Student: What surface does this antibody Fv cover on its target, Rho GTPase-activating protein 12 from Heterocephalus glaber?

Target: MKMADRSRKTVPGQVYIEVEYDYEYEAKDRKVVIKQGERYILVKKTNDGWWQVKPDENAKAFYVPAQYVKELTSET

Starting design: VH: EVQLQQSGADLVKPGASVKLSCTASGFTFNILDMHWVKQRPEQGLEWIGRIVLIIGTTKYDPKFQGKATITTDTSSNTAYLQLSSLTSEDTAVYYCASQNFLGEFQEWYWGQGTSVTVSS VL: DIQMTQSPASLSASVGETVTITCRASGNIDDDLAWYQQKQGKSPQLLVYSASNLADGVPSRFSGSGSGTQYSLKINSLQPEDFGSYYCQHPGFYTTTFGGGTKLEIK

This is the structural model for those sequences.
């Protein structure tokens, strides 16, 4: 699955995360890859280990390890 | 797809402890969340707790705090449920279930269940 | 924590009938609700996720609906293999909550 456009501007009123560390995992029949500096819309803090995010409003959501991302504040 | 194999049935005495196992295959173990669920005879499903393996944290339903302990052995892809100070109320089938974080929904894949009977 | 109230607790119906099972949440759960079928002696099997999406391989006679705090599972034209127990589930941040269950029996 291709990750979000790294240059995408944020939308006011939406919460974003920024990837702090490269990470990839493979589960079932596909691979998720996130790269440092990428930004995603925060959909839900599912639990303390996994957050649900998406590349844009119209994209399918996926999960990232919470410890590899940071929530962006006020400037989002 | 993840497959879960649980340990066999157990007959135990009141006051004892039991340790149930759940071995995962077909998936990378350390990115699973593993859940345990109790079902007494002719009763509904009761969530006991879970471990989020990527960070190693556990959470339990308050009813099971002090009764249940969830541990893992990543070298054998196995999660464990230990039940202490057994009483007749602990007689039940115990399911493990795994949750991977693919797609849009957290689908649970269930083990076959382990029957525990507590009798004197 | 969110509590789930499922009704009815038991239900008798004949093959070919249509039945509805409901779950009420103690607060808004935003369609974060699944339905499971459990046949006697077997593990639960997913029927519906995210309130209204049929899991792969589930017959179209099953449907889920609802929003906010109220959700329903409908089974049209019951078949012999549909008898068993049904549970709703809300997977919350801290805890997962199951409804109390509905035992569906042949009349």
């Amino acid at each position: 699955m291709k990750m979000a456009d790294r240059s995408r501007k944020t939308v006011p009123g939406q919460v974003y995360i920024e990837v702090e560390y490269d990470y990839e995992y493979e589960a079932k029949d596909r691979k998720v890859v996130i790269k440092q500096g990428e930004r995603y819309i925060l959909v839900k803090k599912t639990n303390d280990g996994w957050w649900q995010v998406k590349p844009d409003e119209n994209a399918k959501a996926f999960y990232v390890p919470a410890q590899y991302v940071k929530e962006l504040t006020s400037e989002t | 797809e993840v497959q879960l194999q649980q340990s066999g049935a157990d007959l135990v005495k009141p006051g004892a402890s039991v340790k149930l196992s759940c071995t995962a295959s077909g998936f990378t173990f350390n990115i699973l969340d593993m859940h345990w669920v109790k079902q007494r005879p002719e009763q509904g499903l009761e969530w006991i707790g879970r471990i989020v393996l990527i960070i190693g944290t556990t959470k339990y339903d308050p009813k099971f705090q002090g009764k249940a302990t969830i541990t893992t052995d990543t070298s054998s892809n196995t999660a464990y449920l230990q039940l202490s100070s057994l009483t007749s109320e602990d007689t039940a089938v115990y399911y493990c279930a795994s949750q991977n974080f693919l797609g849009e929904f957290q689908e649970w894949y269930w083990g076959q269940g382990t029957s525990v009977t507590v009798s004197s | 924590d969110i509590q789930m109230t499922q009704s009815p607790a038991s239900l008798s119906a004949s093959v070919g009938e249509t039945v509805t099972i409901t779950c009420r949440a103690s607060g808004n759960i935003d369609d974060d609700l699944a339905w499971y079928q459990q046949k006697q002696g077997k593990s639960p099997q997913l029927l519906v996720y995210s309130a209204s999406n049929l899991a792969d391989g589930v017959p179209s006679r099953f449907s889920g609906s609802g929003s906010g705090t109220q959700y329903s599972l409908k089974i049209n034209s019951l078949q012999p293999e549909d008898f068993g127990s049904y549970y709703c589930q809300h997977p919350g941040f801290y805890t997962t909550t199951f409804g109390g269950g509905t035992k569906l029996e042949i009349k």

Tutor: It covers strands and loops where aromatic Y25, W50 and Y63 lie alongside polar N47 and charged K44 and D48. All structures and binding outcomes here are computed, not measured. Binder residues are marked heavy or light, and the rest are the target's. Numbering is sequential along each chain.

Student: Is binding lost with heavy D33→A/G103→K?

Tutor: Yes, predicted binding declines sharply. Alanine removes the CDR-H1 aspartate's hydrogen bond to N47, while lysine adds bulk to CDR-H3 near R30. No reliable pose emerges, and either edit could be responsible.

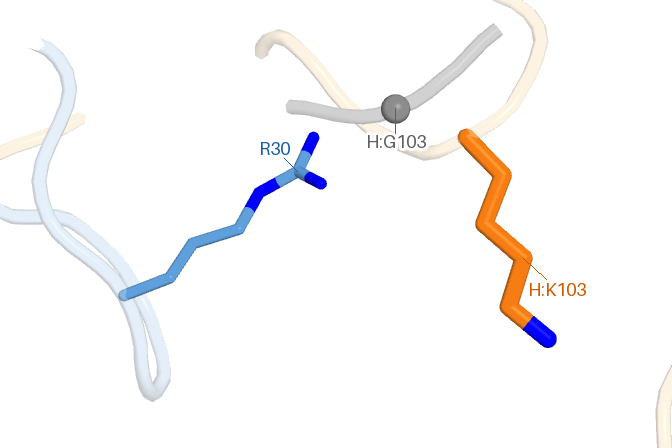
Heavy G103→K near R30, overlaid on the earlier pose, with the old residue gray, the new orange and the target blue. Only one of the repeated predictions is pictured each time, with dashes for its possible hydrogen bonds; the description keeps to bonds found in a majority of the models.

Student: What's the effect of heavy V52→I?

Tutor: Positive, by prediction, so it carries forward. In CDR-H2, valine only grazes the stretch from N47 to W50, whereas isoleucine rests against N47. The extra carbon probably improves the fit, although heavy T57 loses its hydrogen bond to D48.

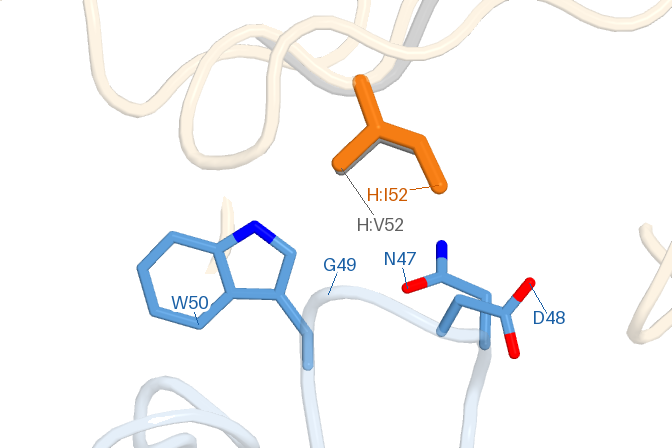
Heavy V52→I beside N47, D48, G49 and W50.

Student: Does heavy F105→H make the binder less effective?

Tutor: Yes, less effective in the model. Either CDR-H3 ring merely brushes Y63, so the cost may be indirect: heavy F101 loses its backbone hydrogen bond to Y25, and heavy Q106 its packing against Y63.

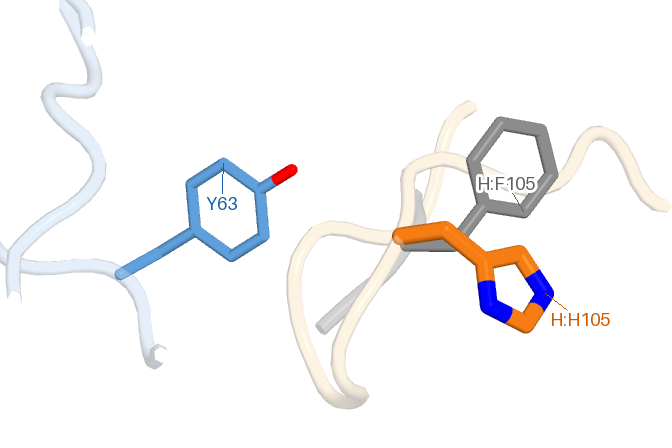
Heavy F105→H beside Y63.

Student: Would heavy D33→R outcompete the best design so far?

Tutor: No, it is expected to lose badly. A long, positive side chain replaces N47's short, acidic partner, perhaps crowding the site, and the binder finds no dependable placement.

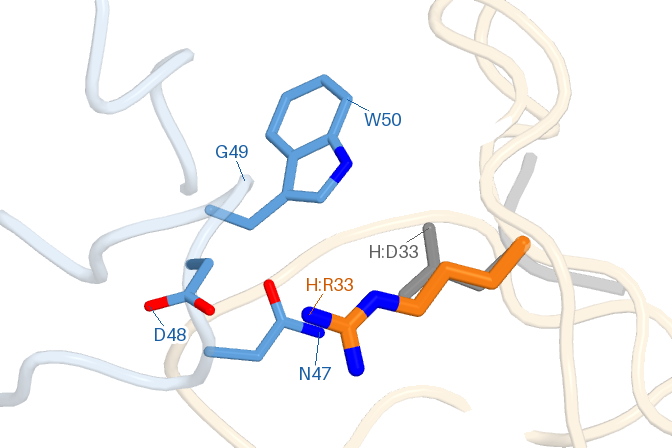
Heavy D33→R overlaid on the earlier pose, near N47, D48 and W50.

Student: Is binding lost with heavy D33→Y/G103→A?

Tutor: Yes, computed binding falls steeply, leaving the pose uncertain. N47 again loses its aspartate partner, though enlarging the glycine near A61 and Y63 could also matter.

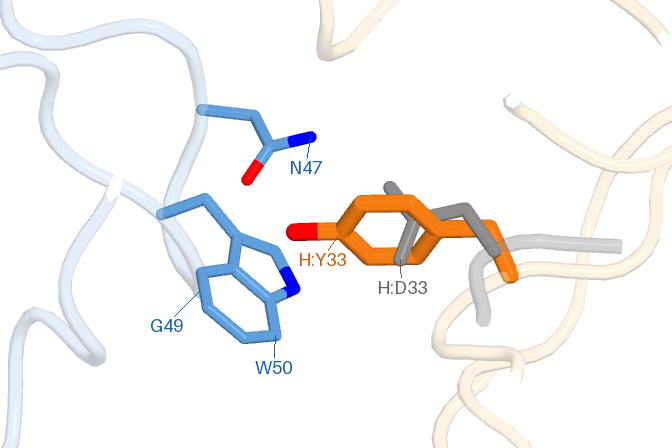
Heavy D33→Y overlaid on the earlier pose, near N47, G49 and W50.

Student: What's the effect of heavy I31→M/D33→N?

Tutor: Strongly negative in the prediction, with no trustworthy pose. The edits replace both the isoleucine lying against Y25 and W50 and the aspartate bonded to N47. Even similarly sized asparagine may be inadequate, but the methionine prevents a firm conclusion.

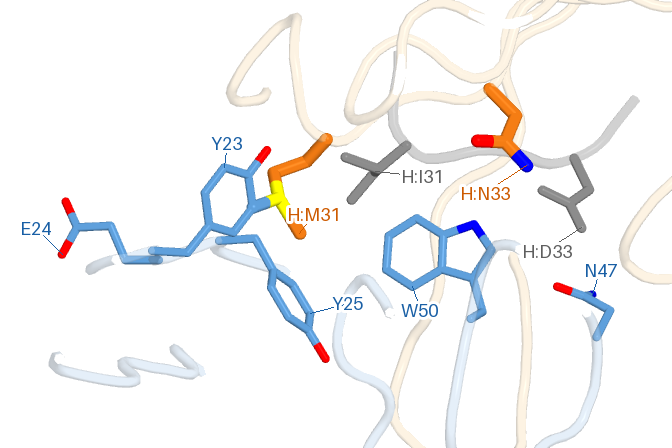
Heavy I31→M/D33→N with Y23, Y25, N47 and W50.

Student: Does heavy E104→L render the binder less effective?

Tutor: Yes, far less, as modelled. This CDR-H3 glutamate has a backbone hydrogen bond to Q52 and lies against K60 and A61. Leucine yields no convincing pose, perhaps because an acid better suits the neighbourhood of positive K60.

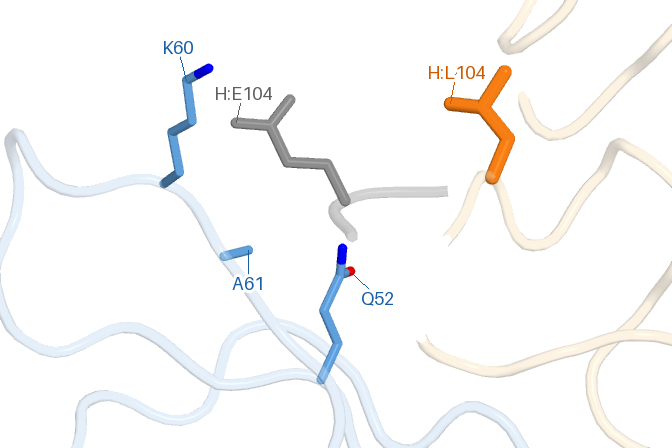
Heavy E104→L overlaid on the earlier pose, near Q52, K60 and A61.

Student: Would heavy F101→I beat the best design so far?

Tutor: No, it is predicted to lose heavily. Isoleucine still meets W50 and Y63, but the backbone hydrogen bond to Y25 goes, as do heavy E104's contacts. A flat ring may seat CDR-H3 better against these aromatics.

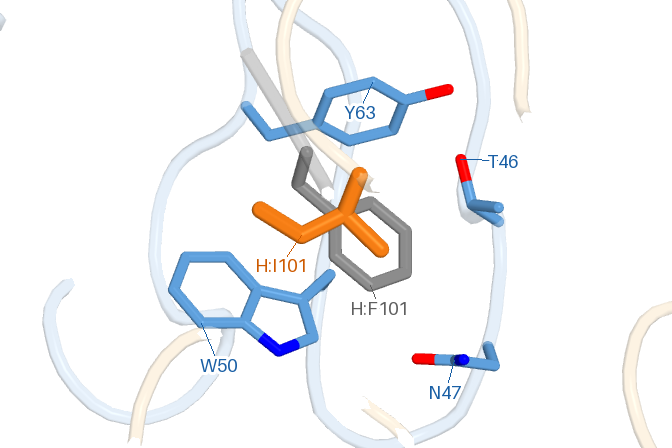
Heavy F101→I among T46, N47, W50 and Y63.

Student: Does binding suffer with heavy I55→Q/Q106→L?

Tutor: Yes, predicted binding drops greatly. In CDR-H2, glutamine trades packing against D48, G49 and Q67 for a hydrogen bond to D48's backbone. The new leucine lets go of Y63, the pose shifts, and heavy L102 leaves Y25. Neither edit can be blamed alone.

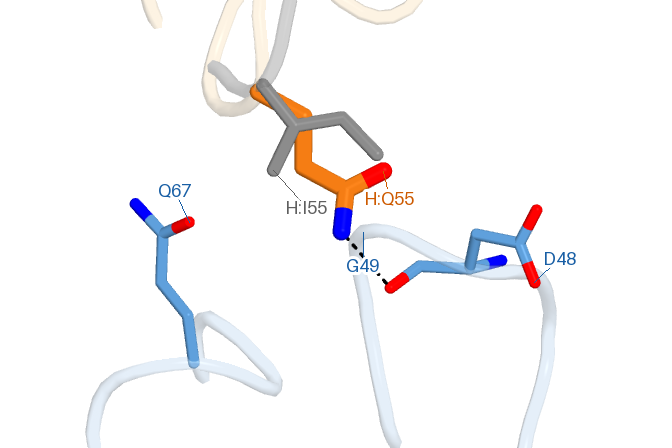
Heavy I55→Q beside D48, G49 and Q67.

Student: What's the effect of heavy F27→L/light D32→T?

Tutor: Very negative, as computed. Leucine keeps the contact with A27, but threonine forfeits the CDR-L1 salt bridge to K44, and heavy L102 comes off Y25. The lost charge pair is a plausible cause, though it isn't isolated.

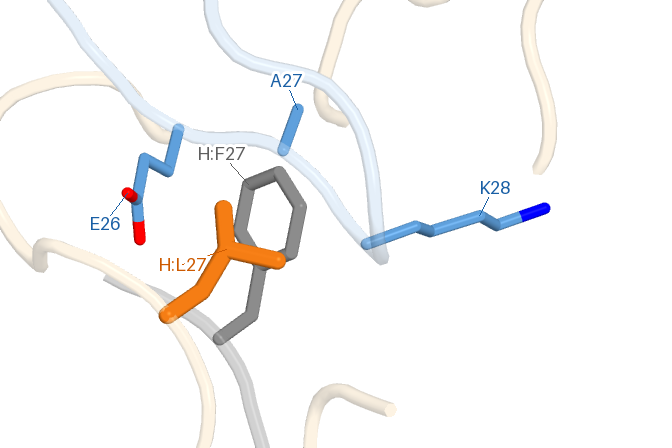
Heavy F27→L near E26, A27 and K28.

Student: Is the binder less effective with heavy I55→V?

Tutor: Yes, much less, by prediction. Valine keeps G49 but no longer reaches D48 or Q67, suggesting that length matters. Heavy L102 also moves from Y25 to K28, and heavy Q106 loses its packing against Y63.

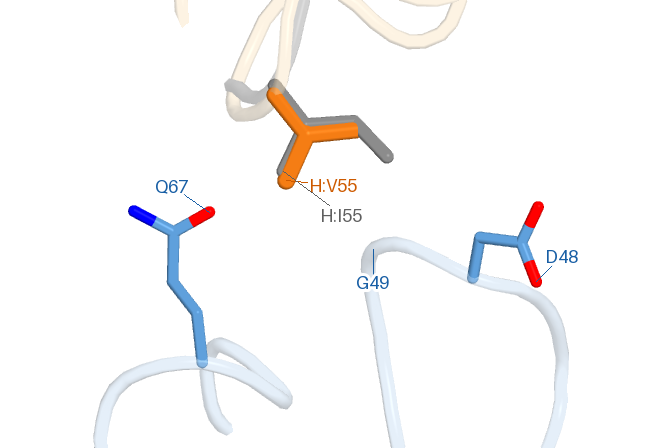
Heavy I55→V beside D48, G49 and Q67.

Student: Would light F93→L outcompete the best design so far?

Tutor: No, it is expected to lose. The CDR-L3 phenylalanine lies along K45, T46, N47 and D48, while leucine only skims the first three. This stretch seems to need a broad ring.

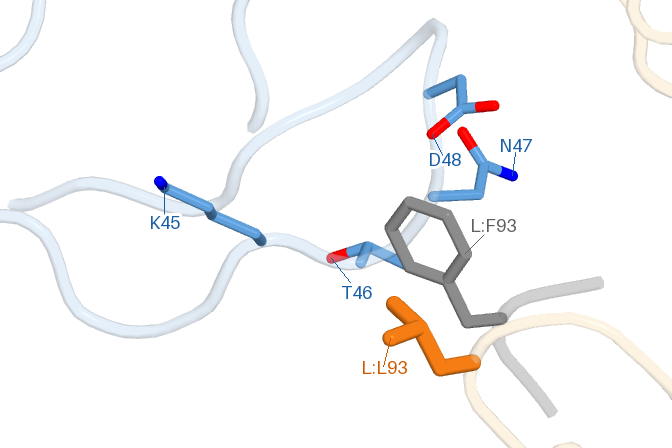
Light F93→L along K45, T46, N47 and D48.

Student: Is binding lost with heavy F101→M?

Tutor: Yes, modelled binding declines. Methionine touches Y25, W50 and Y63 but lacks the backbone hydrogen bond to Y25. Its flexible chain may imitate the ring better than branched isoleucine does, yet imperfectly.

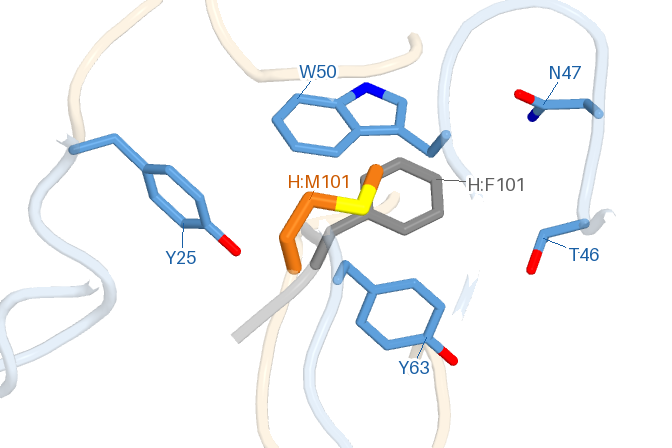
Heavy F101→M among Y25, W50 and Y63.

Student: What does heavy N30→T/light F93→Y do to binding?

Tutor: Its predicted effect is positive, and both edits are kept. Tyrosine preserves the ring's packing and adds a hydrogen bond to D48, presumably through its hydroxyl. Heavy position 30 has no lasting target contact either way, but nearby heavy F27 and heavy T28 now engage Y25, while heavy F101 loses its bond there. Either edit could contribute.

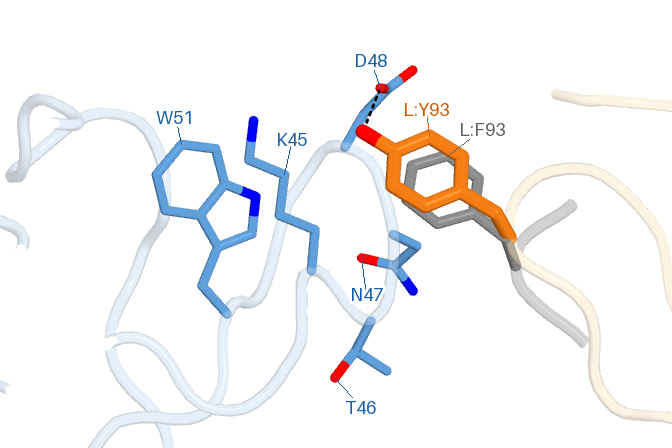
Light F93→Y along K45, T46, N47 and D48.

Student: On this background, does heavy F101→I make the binder less effective?

Tutor: Yes, far less in the model. Isoleucine retains W50 and Y63 and adds Y25, while heavy F27 and heavy T28 lose Y25. Failure on both backgrounds suggests that the ring's shape matters beyond simply making contact.

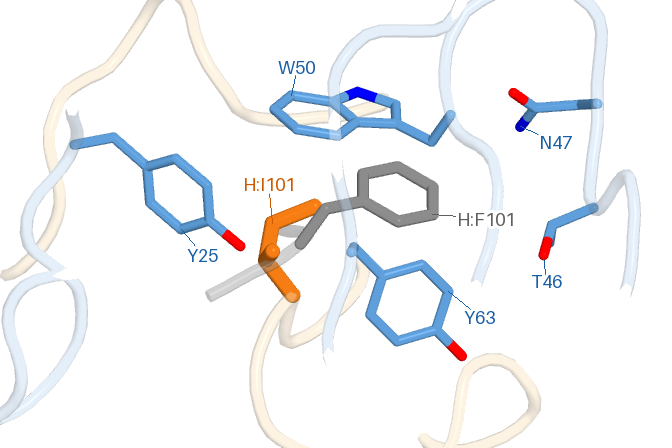
Heavy F101→I among Y25, T46, W50 and Y63.

Student: Would light G92→M/Y94→G win against the best design so far?

Tutor: No, the prediction has it losing. The original CDR-L3 residues only graze T46 and D48, respectively. Methionine makes no stable contact, and the new glycine just brushes T46 and N47. These faint contacts don't explain the decline.

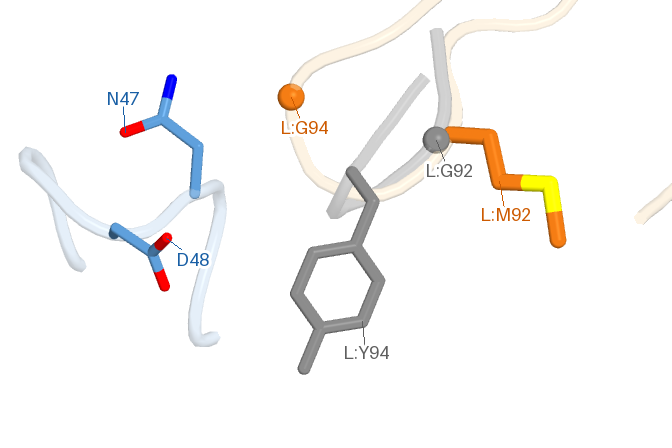
Light G92→M/Y94→G near N47 and D48.

Student: Is binding lost with heavy L102→S?

Tutor: No, predicted binding improves, and serine stays. Leucine leans on Y25, whereas serine sits against A27 and K28, with a hydrogen bond between its backbone and K28's. Heavy E107 gains a salt bridge to K28 and heavy F101 reaches T46, although heavy F27 and heavy T28 release Y25. The smaller residue probably lets CDR-H3 settle closer.

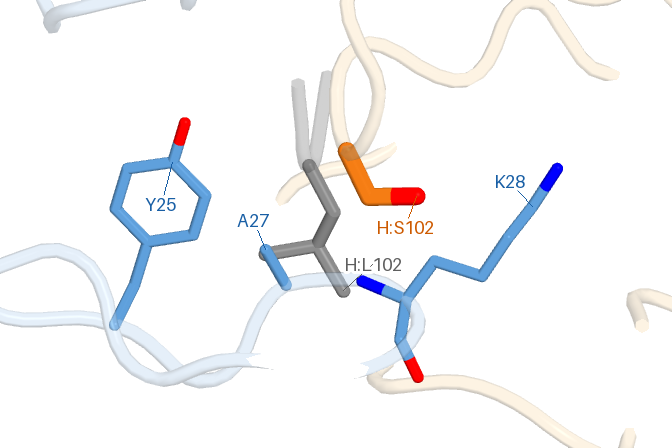
Heavy L102→S near Y25, A27 and K28.

Student: What's the effect of light G92→T?

Tutor: Negative, as computed. Both residues scarcely reach T46, but heavy F101 loses T46 and heavy S102 its backbone bond to K28, despite packing gains elsewhere. Glycine may permit a loop shape that larger residues disturb.

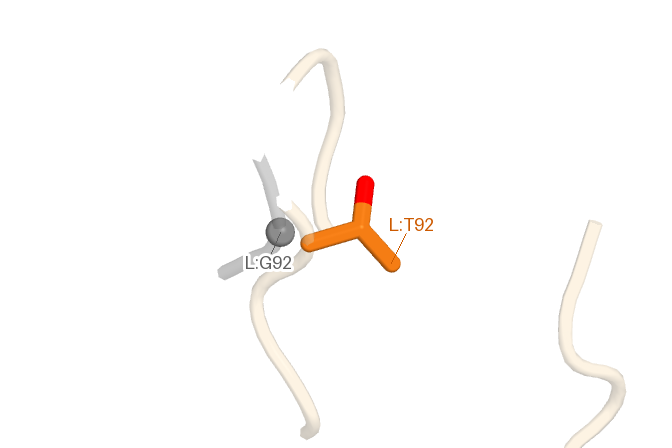
Light G92→T, with no target residue near enough to draw.

Student: Which design is best overall?

Tutor: The one carrying heavy N30→T/V52→I/L102→S and light F93→Y. It is predicted to bind far better than the start, with a confidently modelled interface.

Final design: VH: EVQLQQSGADLVKPGASVKLSCTASGFTFTILDMHWVKQRPEQGLEWIGRIILIIGTTKYDPKFQGKATITTDTSSNTAYLQLSSLTSEDTAVYYCASQNFSGEFQEWYWGQGTSVTVSS VL: DIQMTQSPASLSASVGETVTITCRASGNIDDDLAWYQQKQGKSPQLLVYSASNLADGVPSRFSGSGSGTQYSLKINSLQPEDFGSYYCQHPGYYTTTFGGGTKLEIK

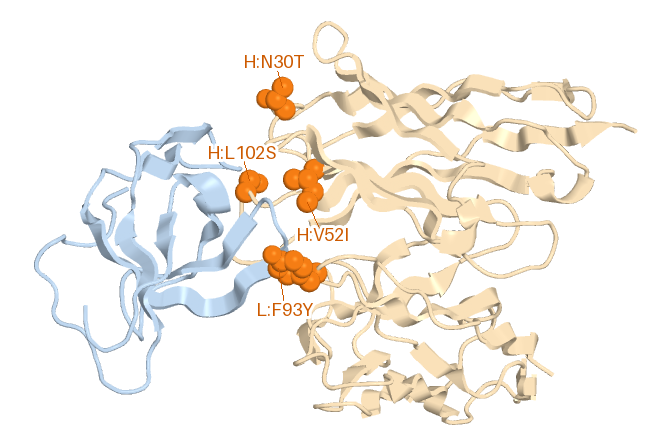
The final complex, with the target pale blue, the binder pale orange and side chains changed from the start as orange spheres.

Student: So what does this target want from a binder?

Tutor: The predictions favor phenylalanine at heavy 101 against W50 and Y63, and an aromatic ring at light 93 along K45 to D48, where tyrosine can also hydrogen bond. Around N47 and D48, they favor aspartate at heavy 33 and isoleucine at heavy 52 and 55. In CDR-H3, they prefer small serine at heavy 102 beside K28 and glutamate at heavy 104 beside K60. Heavy I31 and heavy I54 add packing against W50, while light D32 and heavy E107 pair with K44 and K28.

They disfavor replacing heavy D33, swapping either key ring for an aliphatic chain, shortening heavy I55, or putting leucine at heavy 104. They also favor keeping heavy F105 and light G92, which hardly touch the target but may shape the loops that do.